A tyrosine surrounded by leucines and isoleucines marks the helical site addressed here, on a tetratricopeptide repeat-containing protein from unclassified Atribacterota. Charged side chains line the edge of this nonpolar patch. The binder is a 68-residue helical minibinder. Every structure described, like every gain, loss or lack of effect, is a computational estimate rather than a measurement.

Target sequence: MGTLYNELGKHDEALKCQEEALEISKKFKDEQAMANGLTNIGIIYTDSGKPEEALKLFQEALEINKKNKYQEGIANVFNNIGLAHSKLRETDQALNYYEKALKINKKIGYKEGVATNLGNIGLIYITLGKSEEALKYYQEALEVFIHMNAEPRIEILLKLIKIIEEEKKEK

Starting binder sequence: RRELRRLFKSIFRIIRGGDGDYRTAEKAVDALEELRELEKDSDSDDDDKEAIDALLKLILRLFIAYQR

Here is the predicted structure of the unmutated complex.
């Protein structure tokens, strides 16, 4: 798998692979694999400029994960729905779905997911020029990394917070 | 100004060459800090400031905020 910058030339190959895997999972009625496949295809659509088509696939994955009460999967799909709405510049919808994912991830104790959701919320506020609000979310993510003893991520996030604070002062 | 463009290229190489691990993120953030210091000390313009802001958003997206 290449880097993010190589994905354009490989979206068709990745999509074909995922569609084949999805067909196999449907044949054997492996519902977790089906939901994962739909989610992965939806991510490819989001990254290739087709977020509205991605939302249809995410809704299918969400229904499967809800049926099976797979909370981590539900939160993951909510996060990806939020990313698709962000690509559509539907900021209120994006925030709503990120917050739904955050609530689940906190409830189940999935700290990696909590940090991801907080980071996505913070990025929306950075993009809106609301650095003060963004800092609140990044400071909460910092506390999550501290609880995880994730020293390299703690150092990285501290530096990013400092940069955001300096840009706020320059305004 | 030539130094700013070299540092931009270095940051993109770091991001493109990495798999989103913390070591790649640390290098990208350190390079961004150097870029901001050069921007303050050099005869920079609004395009340089916008490029630096775009790099901050890219680093935040790729290393703190992304899913998977």
């Amino acid at each position: 798998m290449g880097t993010l910058y190589n994905e354009l030339g490989k979206h068709d190959e990745a999509l074909k692979c995922q569609e084949e895997a999805l067909e196999i999972s449907k044949k054997f009625k492996d519902e977790q694999a089906m939901a994962n496949g739909l989610t992965n295809i939806g991510i490819i659509y989001t990254d290739s400029g087709k977020p509205e088509e991605a939302l249809k696939l995410f809704q299918e994955a969400l229904e499967i994960n809800k049926k099976n009460k797979y909370q981590e999967g539900i939160a993951n799909v909510f996060n990806n729905i939020g990313l698709a709405h962000s690509k559509l510049r539907e900021t209120d919808q994006a925030l709503n779905y990120y917050e739904k994912a955050l609530k689940i991830n906190k409830k189940i104790g999935y700290k990696e997911g909590v940090a991801t959701n907080l980071g996505n919320i913070g990025l929306i506020y950075i993009t809106l020029g609301k650095s003060e609000e963004a800092l609140k979310y990044y400071q909460e993510a910092l506390e999550v990394f501290i609880h995880m003893n994730a020293e390299p991520r703690i150092e990285i996030l501290l530096k990013l917070i400092k940069i955001i604070e300096e840009e706020k002062k320059e305004k | 100004r030539r130094e700013l463009r070299r540092l931009f290229k270095s940051i993109f190489r770091i991001i493109r060459g990495g798999d989103g691990d913390y070591r790649t993120a640390e290098k990208a953030v350190d390079a961004l800090e150097e870029l901001r210091e050069l921007e303050k000390d050099s005869d920079s313009d609004d395009d340089d400031k916008e490029a630096i802001d775009a790099l901050l958003k890219l680093i935040l997206r790729l290393f703190i905020a992304y899913q998977r």

Initially, helix 3 of the binder sets L60 and I64 against that tyrosine, target Y138, and its neighbors. Helix 2 runs along the target from P152 to E170, with binder D30 and R36 forming salt bridges. Each round alters the parent sequence, meaning the best design so far. All changes are in the binder, and residues numbered above 68 always belong to the target.

Round 1 introduces R68D, and predicted binding is greatly reduced. The binder's terminal arginine only grazes target I43, yet with aspartate there the complex cannot be modelled reliably. The charge reversal may matter, but so slight a contact does not explain the loss.

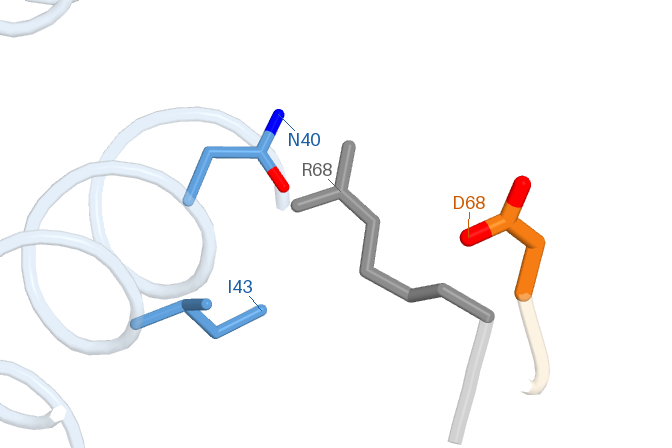
R68D beside target N40 and I43, with the old side chain in gray, the new one in orange and target residues in blue. Throughout, dashed lines are the polar contacts of just the one model drawn; only those that persist from model to model count as bonds in the text.

In round 2, R2G leaves predicted binding essentially unchanged. Neither residue makes a lasting contact with the target from the start of helix 1, consistent with a side chain that contributes little to the interface. The parent sequence keeps R2.

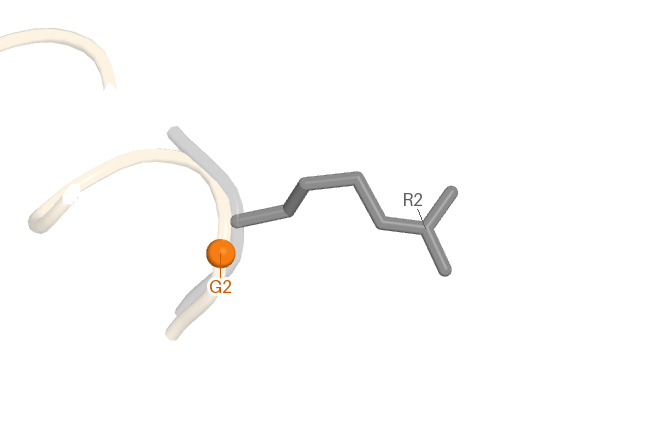
R2G, with the old binder laid onto the new pose and no target residue near enough to draw.

Y22A/I64T, in round 3, comes out far behind in the prediction. In the parent sequence, Y22 on helix 2 rests on target P152, and I64 on helix 3 lies against G119, Y138 and L157. Alanine removes a ring, threonine brings a hydroxyl into nonpolar surroundings, and no dependable binding mode remains. Either change could be responsible.

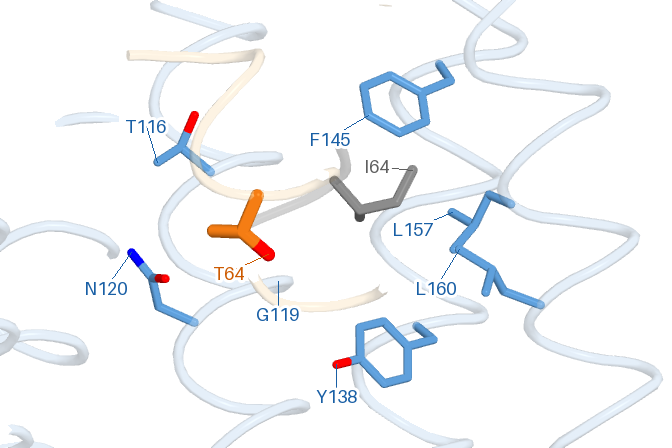
I64T among target residues including G119, Y138 and L157.

Round 4 tests I15M/L56M, which is markedly inferior by the score. Binder I15, in helix 1, has no regular partner on the target, whereas L56, in helix 3, meets I163. The variant's placement is uncertain. Flexible methionines might loosen that contact or the binder's own core, but the two changes are not separated.

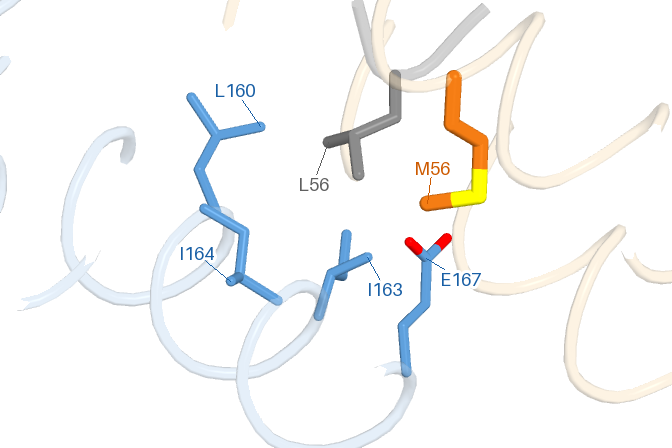
L56M laid onto the earlier pose, with target L160, I163, I164 and E167.

With K57S alone in round 5, predicted binding is sharply reduced. This helix 3 lysine lies against target I126, and the serine variant finds no well-defined position. Lysine probably serves here through its long hydrocarbon stem, which serine is too short to replace.

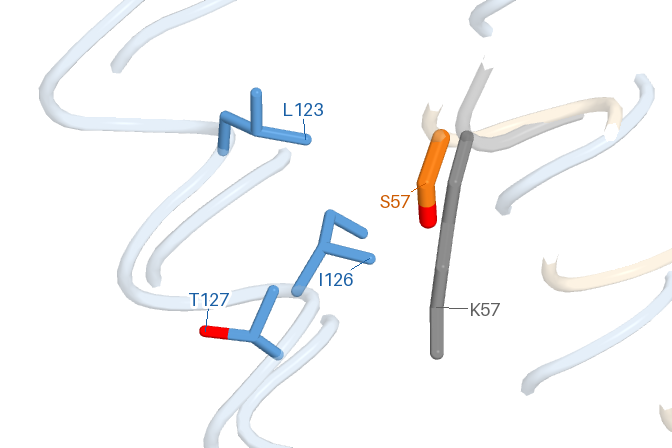
K57S with target L123, I126 and T127.

R16I/A65L falls far behind in the prediction in round 6. Binder R16, in helix 1, makes no consistent contact, and A65, in helix 3, just brushes target N120. Leucine could crowd that spot, but these sparse contacts do not establish why the variant can no longer be placed with confidence.

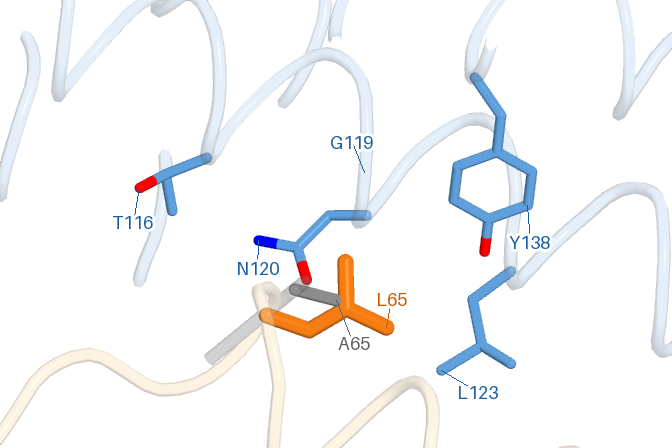
A65L with target T116, G119, N120, L123 and Y138.

Round 7 makes the change Y66M, and predicted binding is improved. The tyrosine, in the loop after helix 3, only skims target T116, and the methionine has no persistent contact. Elsewhere, binder R36 now leans on target E167, while binder E37 approaches the like-charged E166. These mixed shifts offer no clear explanation. Y66M enters the parent sequence.

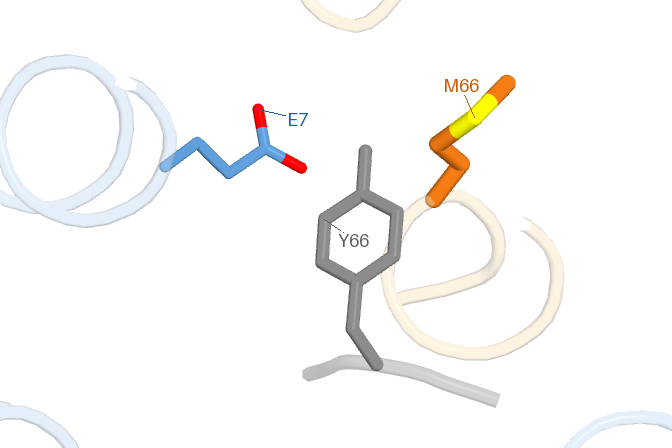
Y66M, with the old binder laid onto the new pose and target E7 drawn.

In round 8, Y22F/V29S is far inferior by the score. On helix 2 of the parent sequence, Y22 touches target P152, R153 and I156, and V29 covers K159 and L160. The changes remove the tyrosine hydroxyl and put a small polar group against a nonpolar surface. Either may account for the lack of a reliable complex.

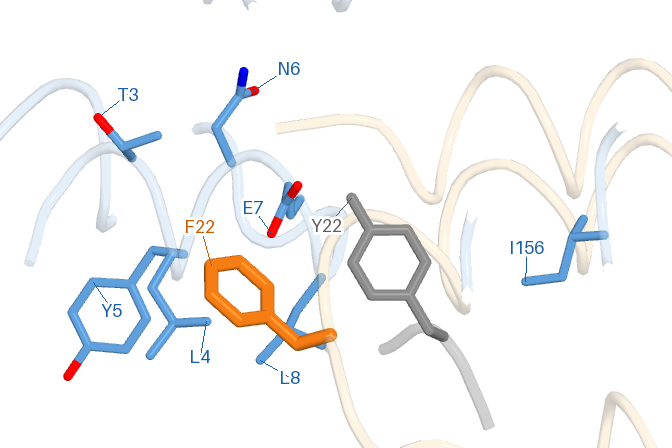
Y22F laid onto the earlier pose, with target T3 through L8 and I156.

Round 9 combines Y22H/L60F, and predicted binding is strongly reduced. Histidine offers less nonpolar surface than binder Y22 to target P152, R153 and I156. Binder L60 nests among L123, I126, Y138 and L160, where a rigid phenyl ring may fit poorly. The variant's orientation is unresolved, as is each change's share of the loss.

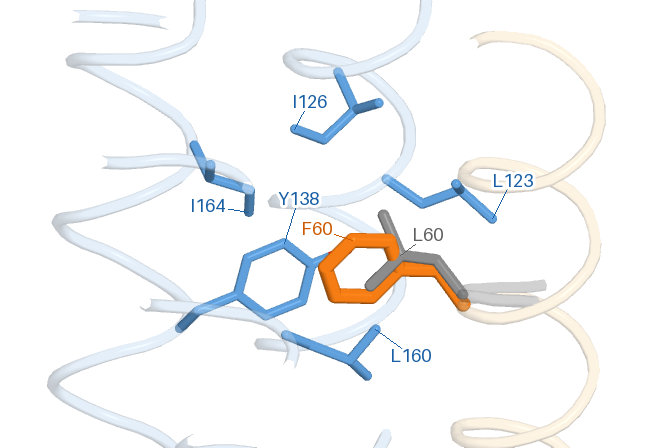
L60F with target L123, I126, Y138, L160 and I164.

E26N/D53H, in round 10, comes out ahead in the prediction. Each original residue sits near a target acid, E26 on helix 2 by E155 and D53 on helix 3 by E167. N26 keeps the contact with I156 and replaces a salt bridge to K159 with a hydrogen bond. H53 rests against E167 and hydrogen-bonds to it. Relief of charge repulsion is a plausible cause, although neither change is tested alone. Both are carried forward.

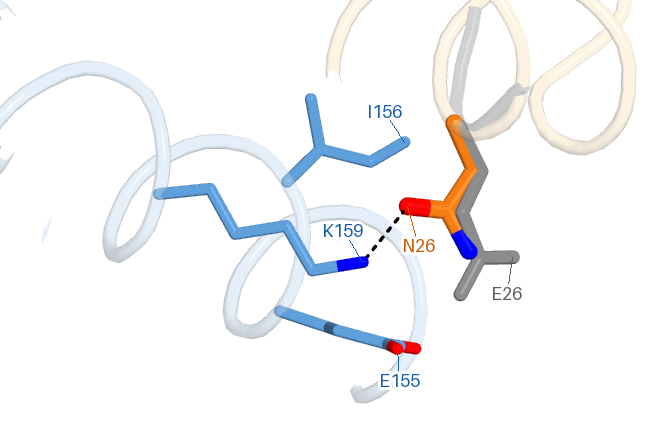
E26N with target E155, I156 and K159.

For D30E/F63V in round 11, predicted binding is greatly reduced. Binder D30, on helix 2, pairs with target K159, while F63, on helix 3, fits among F145, R153, I156, L157 and L160. The variant has no dependable placement. Valine probably leaves much of the ring's space empty, though the longer glutamate could also disturb the salt bridge.

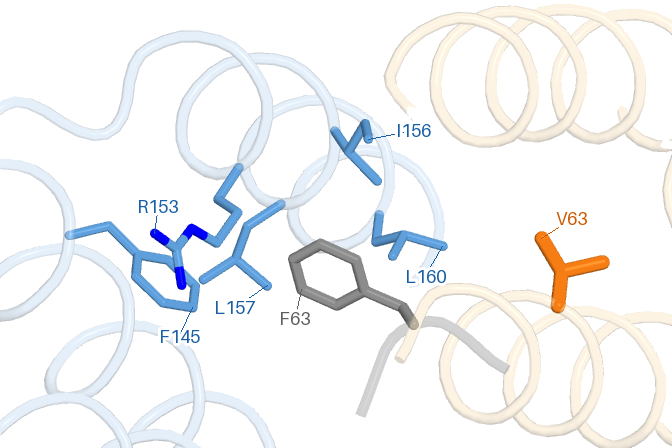
F63V laid onto the earlier pose, with target F145, R153, I156, L157 and L160.

Round 12 brings R36F/F63L, which is much inferior by the score. From helix 2, R36 lies across target I163 and forms salt bridges with E166 and E170. Phenylalanine cannot supply that charge, and leucine at binder position 63 presents less surface to the pocket beside F145. Both losses may contribute to a complex that is no longer well defined.

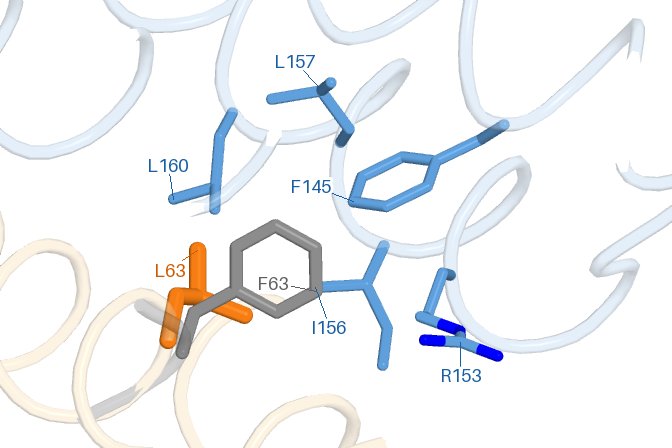
F63L laid onto the earlier pose, with target F145, R153, I156, L157 and L160.

In round 13, A25V/Q67K is superior by the score. On helix 2, valine settles against target I156, which alanine hardly reaches. In the terminal loop, lysine gives up the glutamine's contact with F145 and its hydrogen bond to R153, which it only grazes. Binder Y22 moves its hydrogen bond from R153 to E155, and M66 now meets I156. Fuller burial of I156 may explain the gain, but the credit belongs to the pair, and both join the parent sequence.

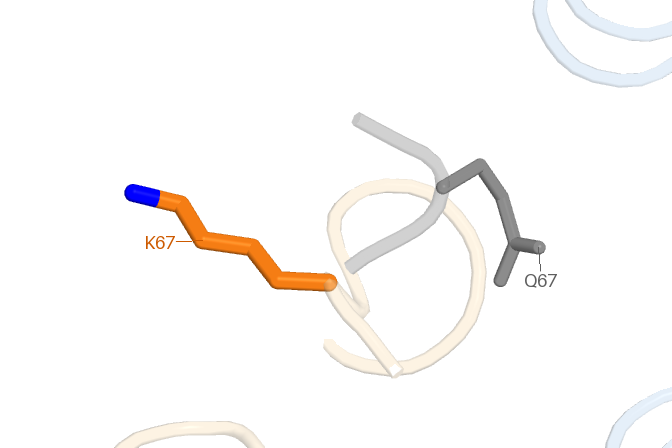
Q67K, with the old binder laid onto the new pose and no target residue near enough to draw.

Round 14 tests E33Q, and predicted binding is about unchanged. Both side chains reach from helix 2 to target I163, suggesting that their shared shape matters more than the charge. The parent sequence retains E33.

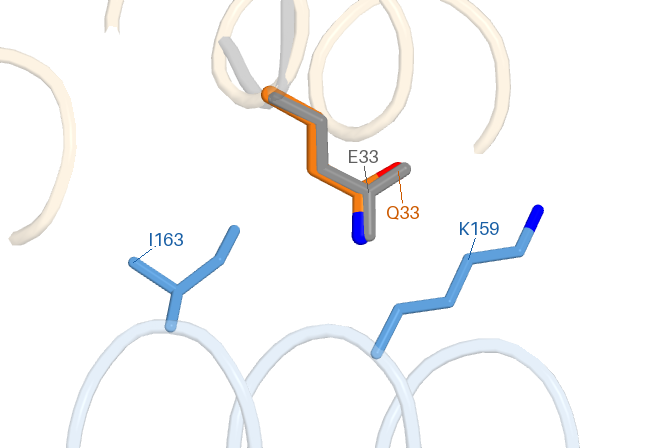
E33Q with target K159 and I163.

L60Y, alone in round 15, comes out far behind in the prediction. Tyrosine keeps the leucine's contacts with target I126, Y138, L160 and I164 and adds a hydrogen bond to the L160 backbone. However, it loses L123, and binder H53 no longer rests against E167. The added bond apparently cannot pay for fitting a larger, polar-tipped ring into this nonpolar pocket.

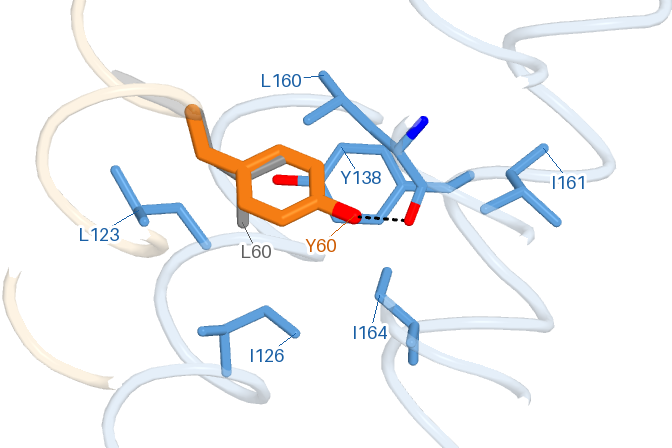
L60Y with target L123, I126, Y138, L160, I161 and I164.

With N26H/L56Q in round 16, predicted binding is severely reduced. Binder N26 touches target I156 and hydrogen-bonds to K159, and L56 covers I163. Histidine may not reproduce the amide's bonding geometry, while glutamine makes a hydrophobic contact polar. No trustworthy arrangement emerges to distinguish these possibilities.

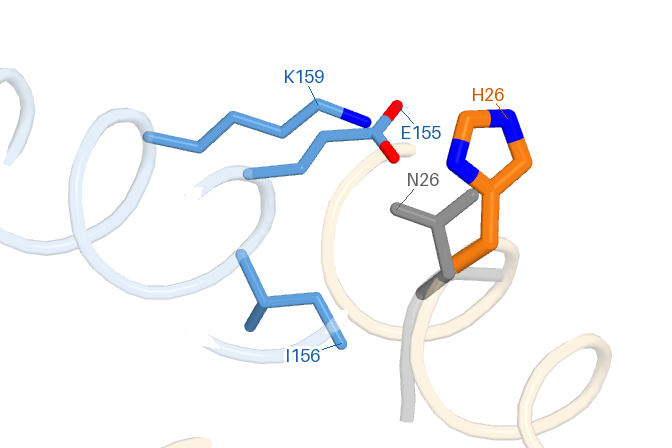
N26H laid onto the earlier pose, with target E155, I156 and K159.

Round 17 pairs I59G/F63L, and the variant is inferior by the score. Binder position 59 is only marginally in contact with target L160 before and after, though glycine may destabilize helix 3. L63 keeps R153, I156, L157 and L160 but loses F145. New contacts from binder L56 to I164 and from M66 to P152 and R153 do not make up the difference. The milder loss than in round 12 hints that R36F contributed there, although the parent sequences differ.

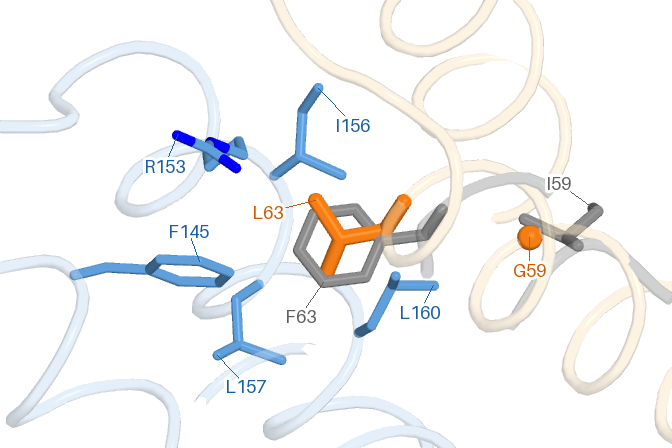
F63L and I59G with target F145, R153, I156, L157 and L160.

K40N/L60Y, in round 18, ends far behind in the prediction. Binder K40, on helix 2, forms salt bridges with target E166 and E170, which neutral asparagine cannot do, and the variant has no reliable position on the target. Because L60Y is already very costly in its pocket on its own, the effect of K40N remains uncertain.

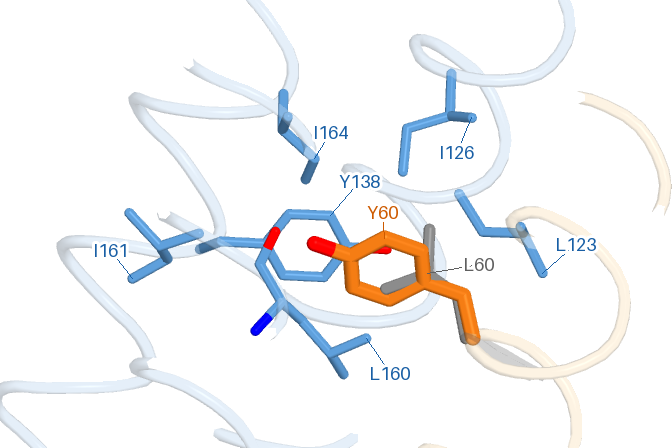
L60Y among target L123, I126, Y138, L160, I161 and I164.

In round 19, K57S/L60Y leaves predicted binding greatly reduced. Binder K57 spans target L123, I126 and T127, whereas serine reaches only L123. The binder shifts, with Y60 now against G119 and Y138 and hydrogen-bonded to the A115 backbone. Binder E33 and E50 gain salt bridges to target K162 and R89, respectively, but the bridge from R36 to E166 is lost. Each change is unfavorable alone, and the smaller residue does not appear to make useful room for the larger.

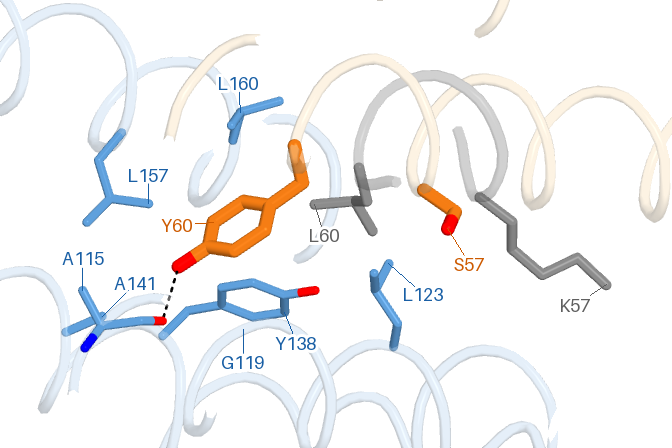
L60Y and K57S with target residues including A115, G119, L123 and Y138.

The best design overall is the parent sequence from round 13. It carries A25V/E26N/D53H/Y66M/Q67K, is far superior to the start by the score, and has a confidently modelled interface.

Final binder sequence: RRELRRLFKSIFRIIRGGDGDYRTVNKAVDALEELRELEKDSDSDDDDKEAIHALLKLILRLFIAMKR

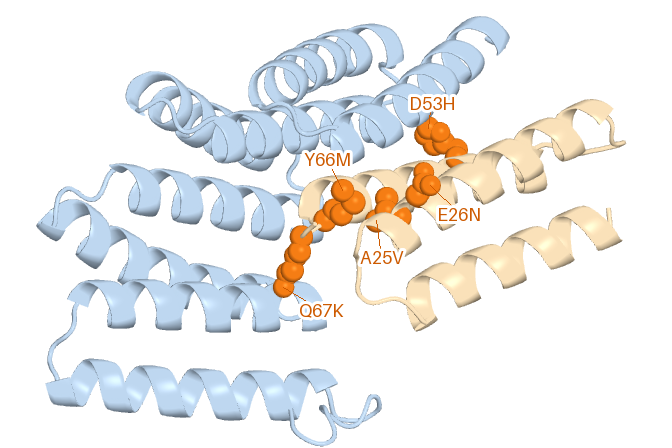
The whole final complex, with the target in pale blue, the binder in pale orange and side chains that differ from the start as orange spheres.

Against this target, the predictions favor a closely fitted nonpolar center supplied by binder helix 3. The clearest evidence, from single changes, supports leucine at position 60, in the pocket around target Y138 and L160, and a long side chain such as lysine at position 57, across I126. Paired changes suggest, less directly, keeping phenylalanine at 63 beside F145 and branched hydrophobic residues at 56 and 64. On helix 2, they favor tyrosine at 22 and valines at 25 and 29, covering the target from P152 to L160.

At the rim, the predictions favor complementary or neutral polar groups. Binder N26 and D30 engage target K159, H53 bonds to E167, and R36 and K40 face the acidic E166 and E170. Position 33 tolerates loss of its charge, and methionine is preferred to tyrosine at 66 for reasons the contacts leave open. The modelled outcomes argue against placing acids beside target E155 and E167, ending the binder in aspartate, shrinking the central side chains or making them polar, and putting tyrosine at position 60, even when it gains a hydrogen bond.